Designing an antibody against the Spiroplasma protease Prp

A lone cysteine, the only one in its protein, sits on a helix within a site made of helices, strands and loops. The protein is our target, the ribosomal-processing cysteine protease Prp from an unclassified Spiroplasma, and the binder is an antibody Fv. Every structure and binding effect described here is computed, and nothing has been measured.

Target sequence: MVKAKIFKKENKINSFVISGHANLKDHGEDLVCAAITGIVSGSLNALDIKFNKNIEINVDANRIEIKVIIEDNLLNHLLEFMIIQLETIEVQYPKNFKIERMI

Starting design: VH: QVQLVQSGAEVKKPGSSVKVSCKASGGGGNFSEGFYSWVRQAPGQGLEWMGGIIINLDRTNYAQKFQGRVTITADESTSTAYMELSSLRSEDTAVYYCARSAFFGSKIVWGQGTTVTVSS VL: DIQMTQSPSSVSTSVGDRVTITCRASQDIDVSLAWYQQKPGKAPKLLIYDADNLASGVPSRFSGSGSGTDFTLTISTLQPEDFATYYCQQYFRSPRTFGGGTKVDIK

This is the structural model for those sequences.
């Protein structure tokens, strides 16, 4: 299962972690992984271009972590936008992907 | 279904550099959607992770031991990943493996390994 | 980098025995740990991912457990093809790191 964990501080996203492995035996797992990867990697590219001073990113194929170092309202909206897109995947594939809010 | 074919064995002198290639073929996947990593193993020793490349993010990660000596690159037009190790020492004598996985994938594909021998 | 300490470094054992291998991380890695099997002259083979999930095609006699810093690979009834070297690997934080390995040899 792939899990996304959202950590908030004072009602703003402080960090985002997505990790795990899809079960390749399940039908449609490659599509779920591709959708998640497209959303997350596209968002990371935008954040690197626009907000690289505000964030720390650690990327591995099975774990991606984004930490907010310097807050910015537009940055927080972009992180919320990414999460809303991921929620669309969670609704359609709840056995394969979960979003957990850690506060 | 994806296959990784590495370049052939090499014999190098100390102080030189080596560049090992890893060509991906087969499978329906996009080369740039993969995570390509390099692992080495000296004779009789354990596995050492050297670094990896995330092609669609243009990001490389290197183990601290190899930072400054290793360069990992990729060529999308030939579906080939590369690892270059500079300032070779006898301790760099090893089998060098490439490996590929999809993001959040539970499958990993390994190349056949490339033997690099560093000797005078 | 996260250091992985693997023990024992070797074990001599017999077919049919239960084998237990441990791996300790230098920091909390949640469940972001894999176990690999390697035979001489071969590339590593993935056995376990996310600490306790069996990889495709791997026999059920292999199992993994643990979270945080302490992890265990267990072979419940050792078979002749299980004589190999076993490695743990963390992927909690890039760069990935391997344990030192455990050689499982015939007694």
């Amino acid at each position: 299962m792939v899990k996304a964990k959202i950590f908030k501080k004072e009602n703003k996203i402080n960090s985002f972690v997505i990790s795990g492995h899809a079960n390749l035996k399940d039908h449609g797992e490659d599509l779920v992984c591709a959708a998640i990867t497209g959303i997350v990697s596209g968002s990371l590219n935008a954040l690197d271009i626009k907000f690289n001073k505000n964030i720390e990113i650690n990327v591995d194929a099975n774990r991606i972590e984004i930490k907010v170092i310097i807050e910015d309202n537009l940055l927080n909206h972009l992180l919320e936008f990414m999460i809303i897109q991921l929620e669309t995947i969670e609704v359609q594939y709840p056995k394969n992907f979960k979003i957990e809010r850690m506060i | 279904q994806v296959q990784l074919v590495q370049s052939g064995a090499e014999v190098k002198k100390p102080g030189s550099s080596v560049k090992v290639s890893c060509k991906a073929s087969g499978g329906g996947g996009n080369f740039s959607e993969g995570f390509y990593s390099w692992v080495r193993q000296a004779p009789g020793q354990g596995l050492e992770w050297m670094g990896g490349i995330i092609i669609n993010l243009d990001r490389t990660n290197y183990a601290q031991k190899f930072q400054g000596r290793v360069t990992i690159t990729a060529d999308e037009s030939t579906s080939t990943a590369y690892m270059e190790l500079s300032s070779l020492r006898s301790e760099d004598t090893a089998v060098y493996y490439c490996a590929r996985s999809a993001f959040f994938g539970s499958k990993i594909v390994w190349g056949q390994g490339t033997t690099v021998t560093v000797s005078s | 980098d996260i250091q992985m300490t693997q023990s024992p470094s070797s074990v001599s054992t017999s077919v049919g025995d239960r084998v237990t291998i441990t791996c300790r991380a230098s920091q909390d890695i949640d469940v972001s740990l894999a176990w690999y099997q390697q035979k001489p002259g071969k590339a590593p083979k993935l056995l376990i991912y996310d600490a306790d999930n069996l990889a495709s095609g791997v026999p059920s006699r292999f199992s993994g457990s643990g979270s945080g810093t302490d992890f265990t690979l267990t072979i419940s009834t050792l078979q002749p093809e299980d004589f190999a070297t076993y490695y743990c690997q963390q992927y909690f934080r890039s760069p990935r790191t391997f344990g030192g390995g455990t050689k499982v040899d015939i007694k």

Numbering is sequential along each chain, without a standard antibody scheme. Residues marked heavy-chain or light-chain belong to the binder. Each trial mutates the running best, initially the starting design, and is compared with it. Mutations carry forward only when a trial improves on it.

1. What happens with light-chain Ser56Gln/Ser94His? The pair is predicted to diminish binding greatly. In CDR-L3, the serine's backbone hydrogen bond to target Asn58 gives way to one between the histidine's backbone and target Asp60, while the CDR-L2 glutamine settles against target Leu24. Heavy-chain Asn61 and Phe104 lose their hydrogen bonds to the backbone of target Val59 and Ala61, which suggests that the new contacts come at the cost of a poorer fit nearby.

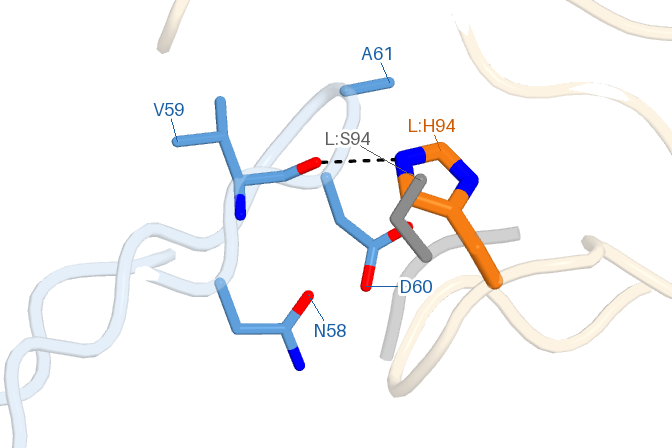
Light-chain Ser94His is shown near target Asn58 and Asp60, with the old side chain gray, the new one orange and the target's residues blue. In every panel, a dashed line is a polar contact in that particular model; the text counts only contacts that most of the models share.

2. Do two tyrosines, heavy-chain Phe35Tyr/light-chain Ser94Tyr, suit the site? This design is far inferior by the score. The pose shifts, and the CDR-H1 ring leaves target Ala61 and only grazes Val59. Light-chain Tyr94 rests on target Asn58 without the former hydrogen bond, and the same two heavy-chain bonds disappear as in trial 1. A bulky residue at light-chain 94 is a plausible common cause, though neither trial isolates it.

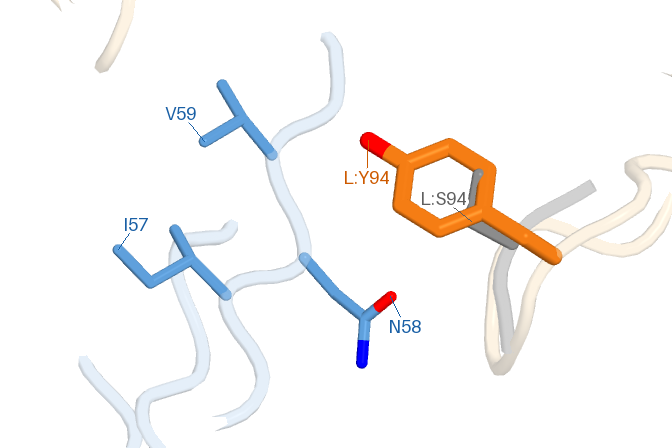
Light-chain Ser94Tyr appears beside target Ile57, Asn58 and Val59, with the old binder laid onto the new pose.

3. How does heavy-chain Ser106Arg/light-chain Phe92Ser fare? It is predicted to bind more weakly. The original CDR-H3 serine touches target His21 and hydrogen-bonds to the backbone of Ala22, whereas arginine merely leans on Ala22. Light-chain Ser92 keeps the backbone bond to target Arg63 but has no ring to lay against it. Either loss could matter.

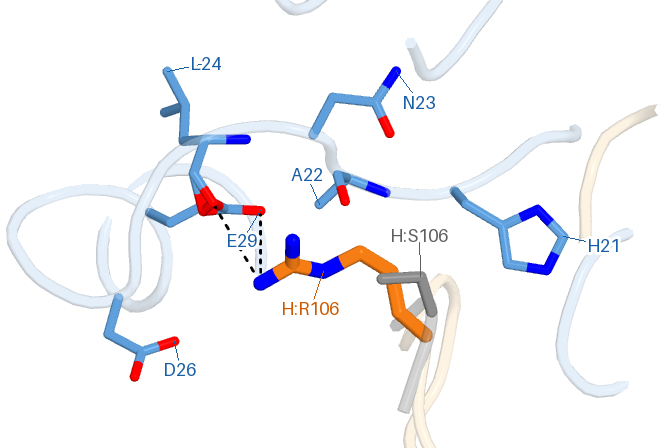
Heavy-chain Ser106Arg is drawn with target His21, Ala22, Asn23 and Leu24.

4. What about heavy-chain Phe104Ile/light-chain Phe92Gln? The change is computed to be strongly unfavorable. In the running best, heavy-chain Phe104 of CDR-H3 nestles among target Val2, Ile18, Ser19, Ile36 and Asn62, its backbone bonded to those of Ala22 and Ala61. A shorter, branched isoleucine may fill this largely hydrophobic pocket poorly, and the ring against target Arg63 is gone too. The mutant cannot be placed reliably, so its contacts are unknown.

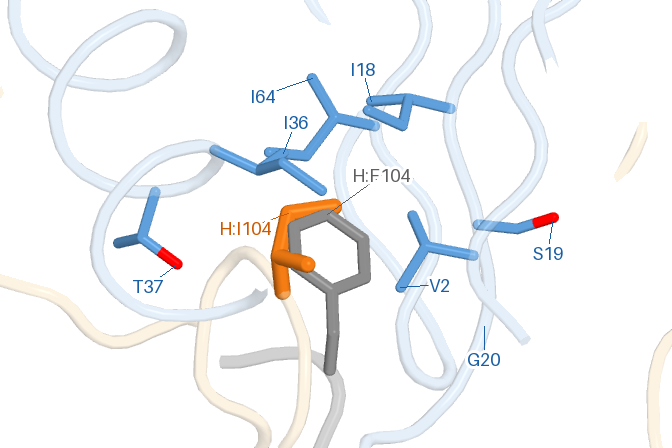
Heavy-chain Phe104Ile is shown with target Val2, Ile18, Ile36 and Ile64.

5. Where does light-chain Ser32Ala/Phe92Arg take us? To a design that is inferior by the score. The CDR-L1 serine only brushes target Arg63, and alanine makes no lasting contact. Light-chain Arg92 still lies against target Arg63, but it loses the backbone hydrogen bond and brings two positive charges together. Repulsion is a reasonable suspect.

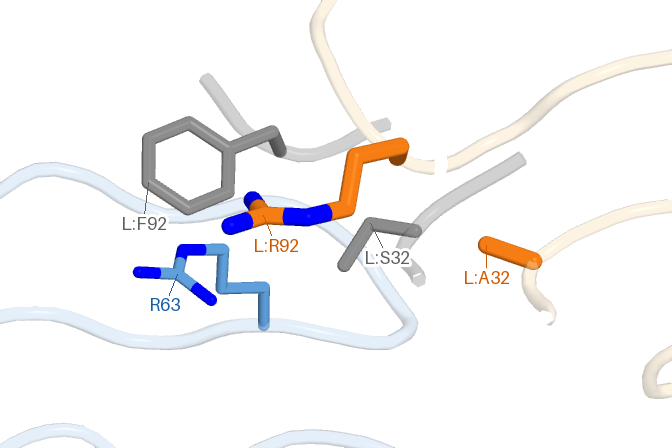
Light-chain Ser32Ala and Phe92Arg appear with target Arg63.

6. What follows from light-chain Ser94Thr/Arg96Ala? Binding is predicted to diminish. Light-chain Arg96, in CDR-L3, forms a salt bridge with target Asp60 and a hydrogen bond with Asn62, and alanine's methyl group can supply neither. The threonine also gives up the bond to target Asn58. New hydrogen bonds elsewhere, to target Asn23 and Glu29, apparently do not compensate.

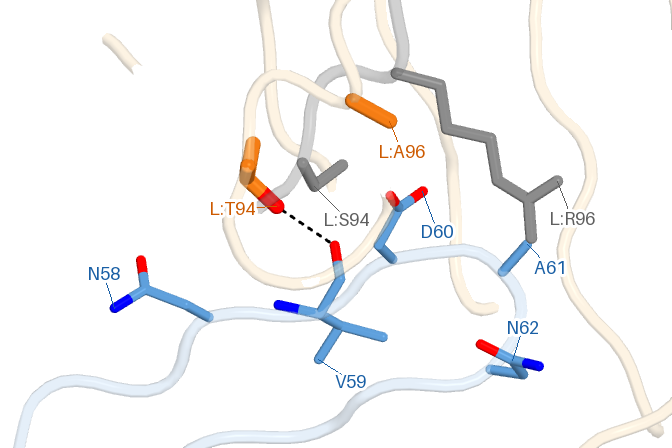
Light-chain Ser94Thr and Arg96Ala are drawn beside target Asn58 through Asn62.

7. How does a single mutation in CDR-H2, heavy-chain Leu57Phe, turn out? It is computed to be unfavorable. Like leucine, the ring lies on Ser41 and Leu44 of a target helix, and it also reaches Val59. Farther off, heavy-chain Gly105 and Ser106 let go of target Asn62 and His21, and light-chain Ser94 switches from target Asn58 to Asp60. The local contacts do not explain the result, though the wider rearrangement might.

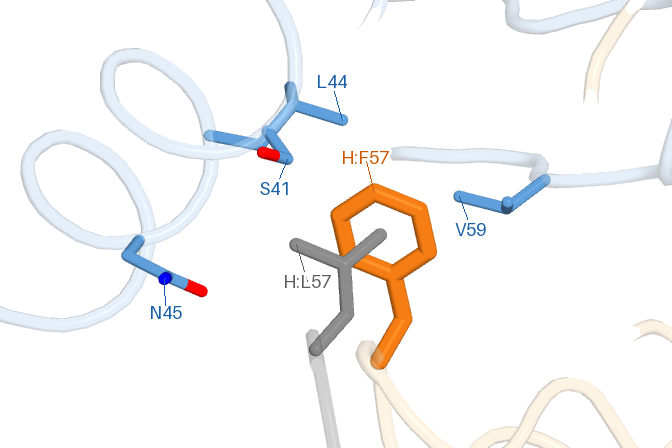
Heavy-chain Leu57Phe is shown with target Ser41, Leu44, Asn45 and Val59.

8. And if we make heavy-chain Arg59Trp/Phe104Ile? The design is predicted to bind much more weakly. Tryptophan cannot reproduce the CDR-H2 arginine's salt bridge to target Asp48, and the pocket again loses its phenylalanine. No trustworthy pose emerges. Because trial 4 ends the same way, suspicion falls on the shared heavy-chain Phe104Ile, although it is not tested alone.

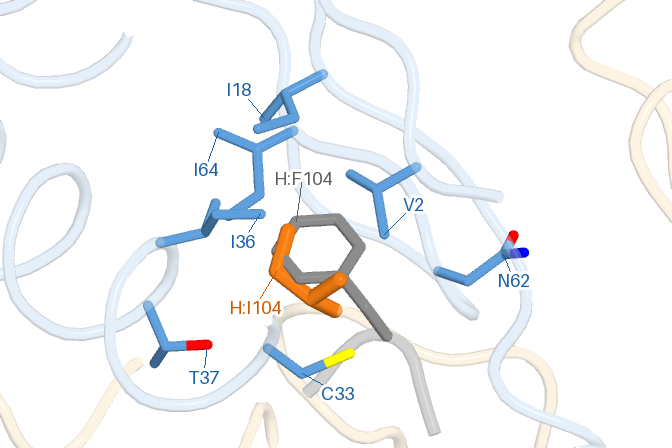
Heavy-chain Phe104Ile appears with target Val2, Ile18, Cys33, Ile36 and Ile64.

9. What is the effect of heavy-chain Arg59Lys/light-chain Tyr49His? The result is about level by the score, so the running best stays. Lysine scarcely reaches target Asp48 and drops the arginine's contacts with Ile57 and Val59. The framework histidine keeps the tyrosine's contact with target His21 and adds a hydrogen bond. A loss and a gain may cancel, or both may be minor.

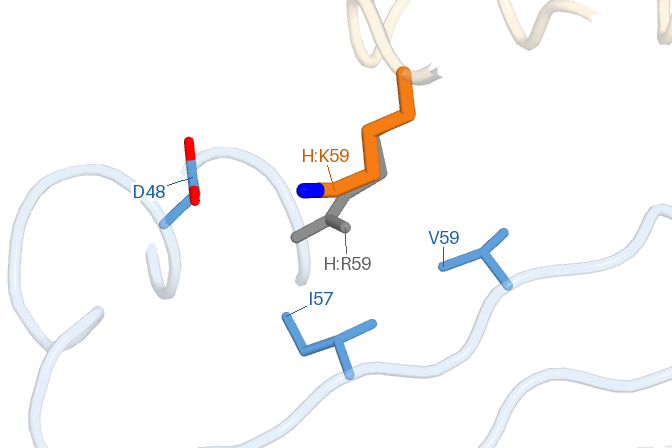
Heavy-chain Arg59Lys is drawn with target Asp48, Ile57 and Val59.

10. What does a larger ring do in light-chain Tyr91Trp? It is predicted to diminish binding. The CDR-L3 tyrosine lies against both target His21 and Asn62, while tryptophan keeps His21 and meets Asn62 through a backbone hydrogen bond instead. Heavy-chain Leu57 loses target Leu44, and the bonds from heavy-chain Gly105 to target Asn62 and light-chain Ser94 to target Asn58 break. The extra bulk seems to unsettle the surrounding fit.

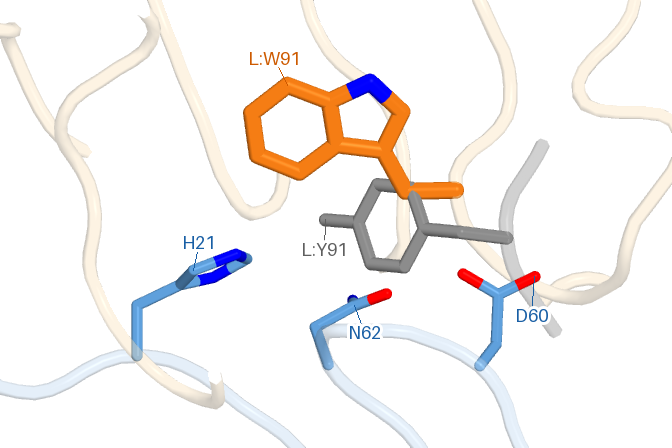
Light-chain Tyr91Trp is shown beside target His21, Asp60 and Asn62.

11. What if a glycine acquires a side chain, as in heavy-chain Gly105Gln? This is predicted to boost binding, and the design becomes the running best. Glycine offers a backbone hydrogen bond to target Asn62, whereas glutamine here extends from CDR-H3 to lie against the cysteine, target Cys33. Nearby, heavy-chain Phe103 gains target Val59 and Ile64. The benefit belongs to this one mutation and probably comes from covering more surface.

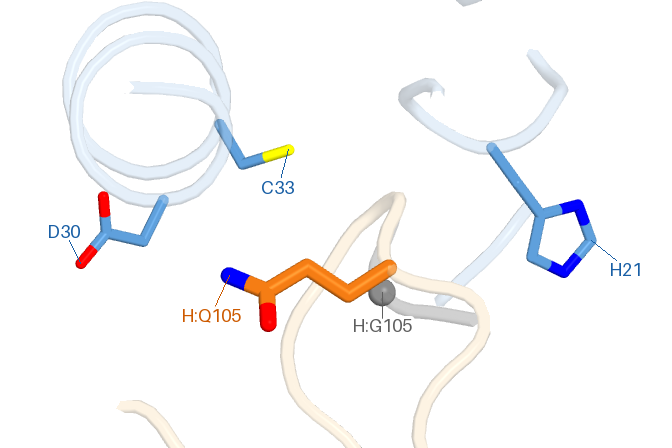
Heavy-chain Gly105Gln appears with target His21, Asp30 and Cys33.

12. With that glutamine carried forward, how does heavy-chain Phe35Tyr/light-chain Phe92Arg compare? It is inferior by the score. This time tyrosine preserves the contact with target Ala61. The arginine, however, replaces both packing and a backbone bond at target Arg63 with a close approach of like charges, and light-chain Asp30 loses its salt bridge to target Lys5. That fits the repulsion suspected in trial 5, without clearing the tyrosine.

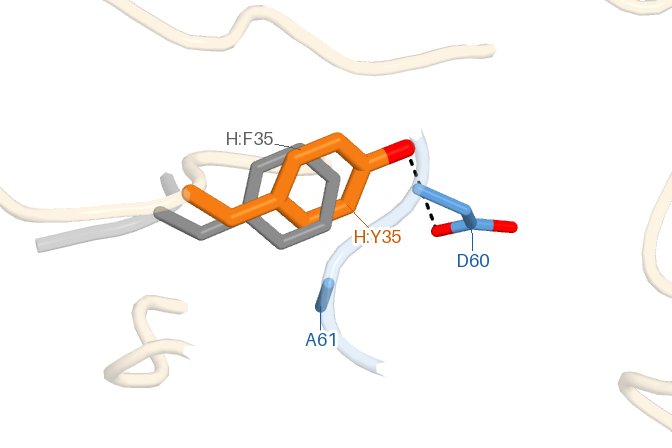
Heavy-chain Phe35Tyr is drawn next to target Asp60 and Ala61.

13. What should we expect of heavy-chain Leu57Phe/light-chain Ser32Glu? The pair is computed to be unfavorable. The ring touches target Ser41, Leu44 and Val59, as leucine now does. Glutamate looks well matched, forming a salt bridge with target Arg63 and hydrogen bonds with Ser19 and Asn62. Yet light-chain Arg93 loses its salt bridge to target Glu65, and both it and light-chain Ser94 release target Asn58, perhaps outweighing those gains.

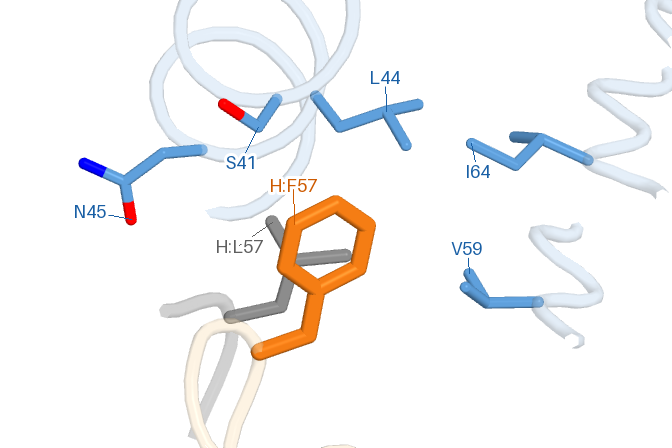
Heavy-chain Leu57Phe is shown among target Ser41, Leu44, Val59 and Ile64.

14. How about the same glutamate in heavy-chain Phe103Pro/light-chain Ser32Glu? This design is predicted to bind more weakly. The CDR-H3 phenylalanine spans target Thr37, Val59, Ala61 and Ile64, of which the compact proline retains only Thr37. Glutamate again pairs with target Arg63, and the light-chain contacts with target Asn58 again vanish. Lost hydrophobic cover may contribute, but so may the glutamate.

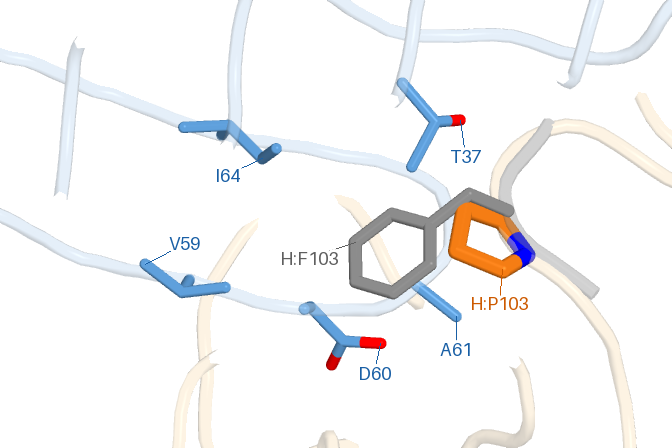
Heavy-chain Phe103Pro appears with target Thr37, Val59, Ala61 and Ile64.

15. What comes of replacing two charged residues through light-chain Asp50Leu/Arg96His? Binding is predicted to diminish sharply. The CDR-L2 aspartate hydrogen-bonds to both the backbone and the side chain of target His21, which leucine can only rest against. Light-chain His96 manages a hydrogen bond to target Asp60 but lacks the arginine's salt bridge and its bond to Asn62. Weakening two polar anchors at once probably accounts for the large effect.

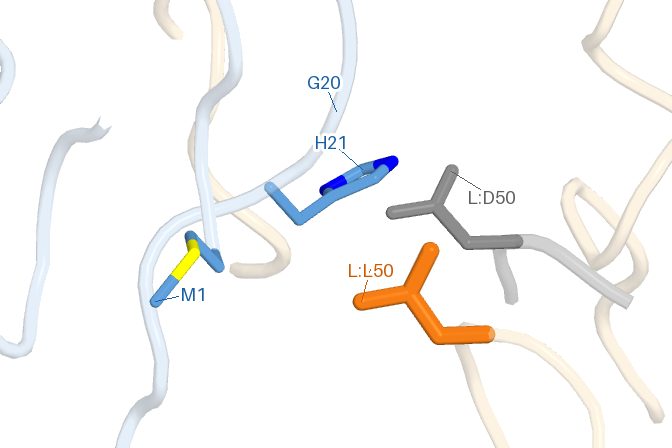
Light-chain Asp50Leu is drawn with target Met1, Gly20 and His21.

16. How does heavy-chain Leu57Phe/Ser101Gln come out? It is predicted to bind more tightly, and both mutations enter the running best. The CDR-H3 serine hardly reaches target Ala61, whereas the longer glutamine lies against it and hydrogen-bonds to Asn62. The phenylalanine keeps leucine's partners, target Ser41, Leu44 and Val59. Trials 7 and 13 make the glutamine the likelier source of the gain, but only the pair is tested.

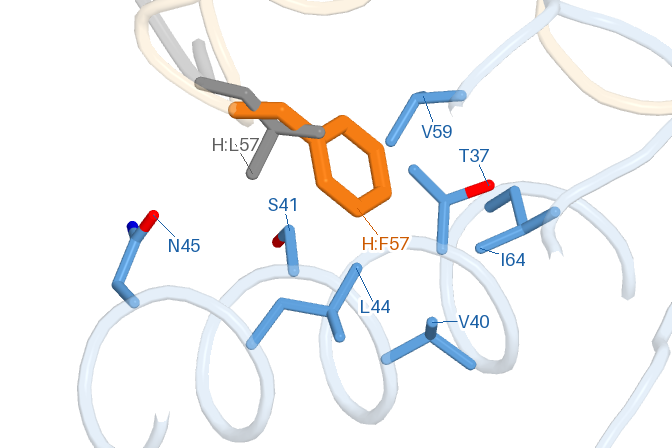
Heavy-chain Leu57Phe is shown with target Val40, Ser41, Leu44 and Val59.

17. What does heavy-chain Asn56Leu/light-chain Phe92Arg bring? The combination is computed to be unfavorable. In CDR-H2, leucine turns a glancing contact with target Ser41 into a firmer one. The arginine once more sets its charge beside target Arg63 and forfeits the backbone bond, while heavy-chain Asn61 and Gln101 lose hydrogen bonds to target Val59 and Asn62. Repulsion again offers a consistent, if unproven, explanation.

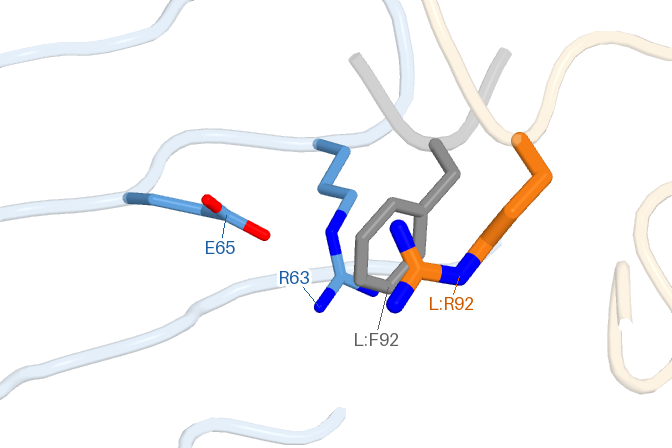
Light-chain Phe92Arg appears beside target Arg63 and Glu65.

The best design overall is that of trial 16, which carries heavy-chain Leu57Phe/Ser101Gln/Gly105Gln with an unchanged light chain and is predicted to bind more tightly than the start.

Final design: VH: QVQLVQSGAEVKKPGSSVKVSCKASGGGGNFSEGFYSWVRQAPGQGLEWMGGIIINFDRTNYAQKFQGRVTITADESTSTAYMELSSLRSEDTAVYYCARQAFFQSKIVWGQGTTVTVSS VL: DIQMTQSPSSVSTSVGDRVTITCRASQDIDVSLAWYQQKPGKAPKLLIYDADNLASGVPSRFSGSGSGTDFTLTISTLQPEDFATYYCQQYFRSPRTFGGGTKVDIK

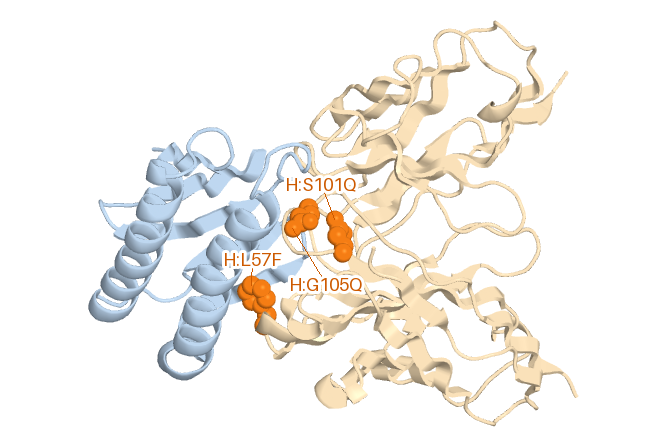
The whole final complex is shown with the target pale blue, the binder pale orange and the side chains that differ from the start as orange spheres.

So what does this target want from a binder? The predictions favor a CDR-H3 with an aromatic center: heavy-chain Phe104 in the pocket lined by target Val2, Ile18 and Ile36, and heavy-chain Phe103 across target Thr37, Val59, Ala61 and Ile64. On either side they favor long, neutral, polar side chains, with heavy-chain Gln105 reaching target Cys33 and heavy-chain Gln101 reaching target Ala61 and Asn62. Heavy-chain 57 presents a hydrophobic side chain to the target helix, though phenylalanine there is favored only alongside heavy-chain Gln101.

Around that center, the predictions favor keeping the light chain's pairings: light-chain Asp50 and Tyr91 with target His21, light-chain Arg96 with target Asp60, light-chain Phe92 with target Arg63, and the small light-chain Ser94 with target Asn58. They disfavor tryptophan at light-chain 91 and, on the less certain evidence of paired mutations, a positive charge at light-chain 92, glutamate at light-chain 32, bulk at light-chain 94 and the loss of either CDR-H3 phenylalanine. A new contact, however attractive, has to be weighed against what the rest of the modelled interface gives up.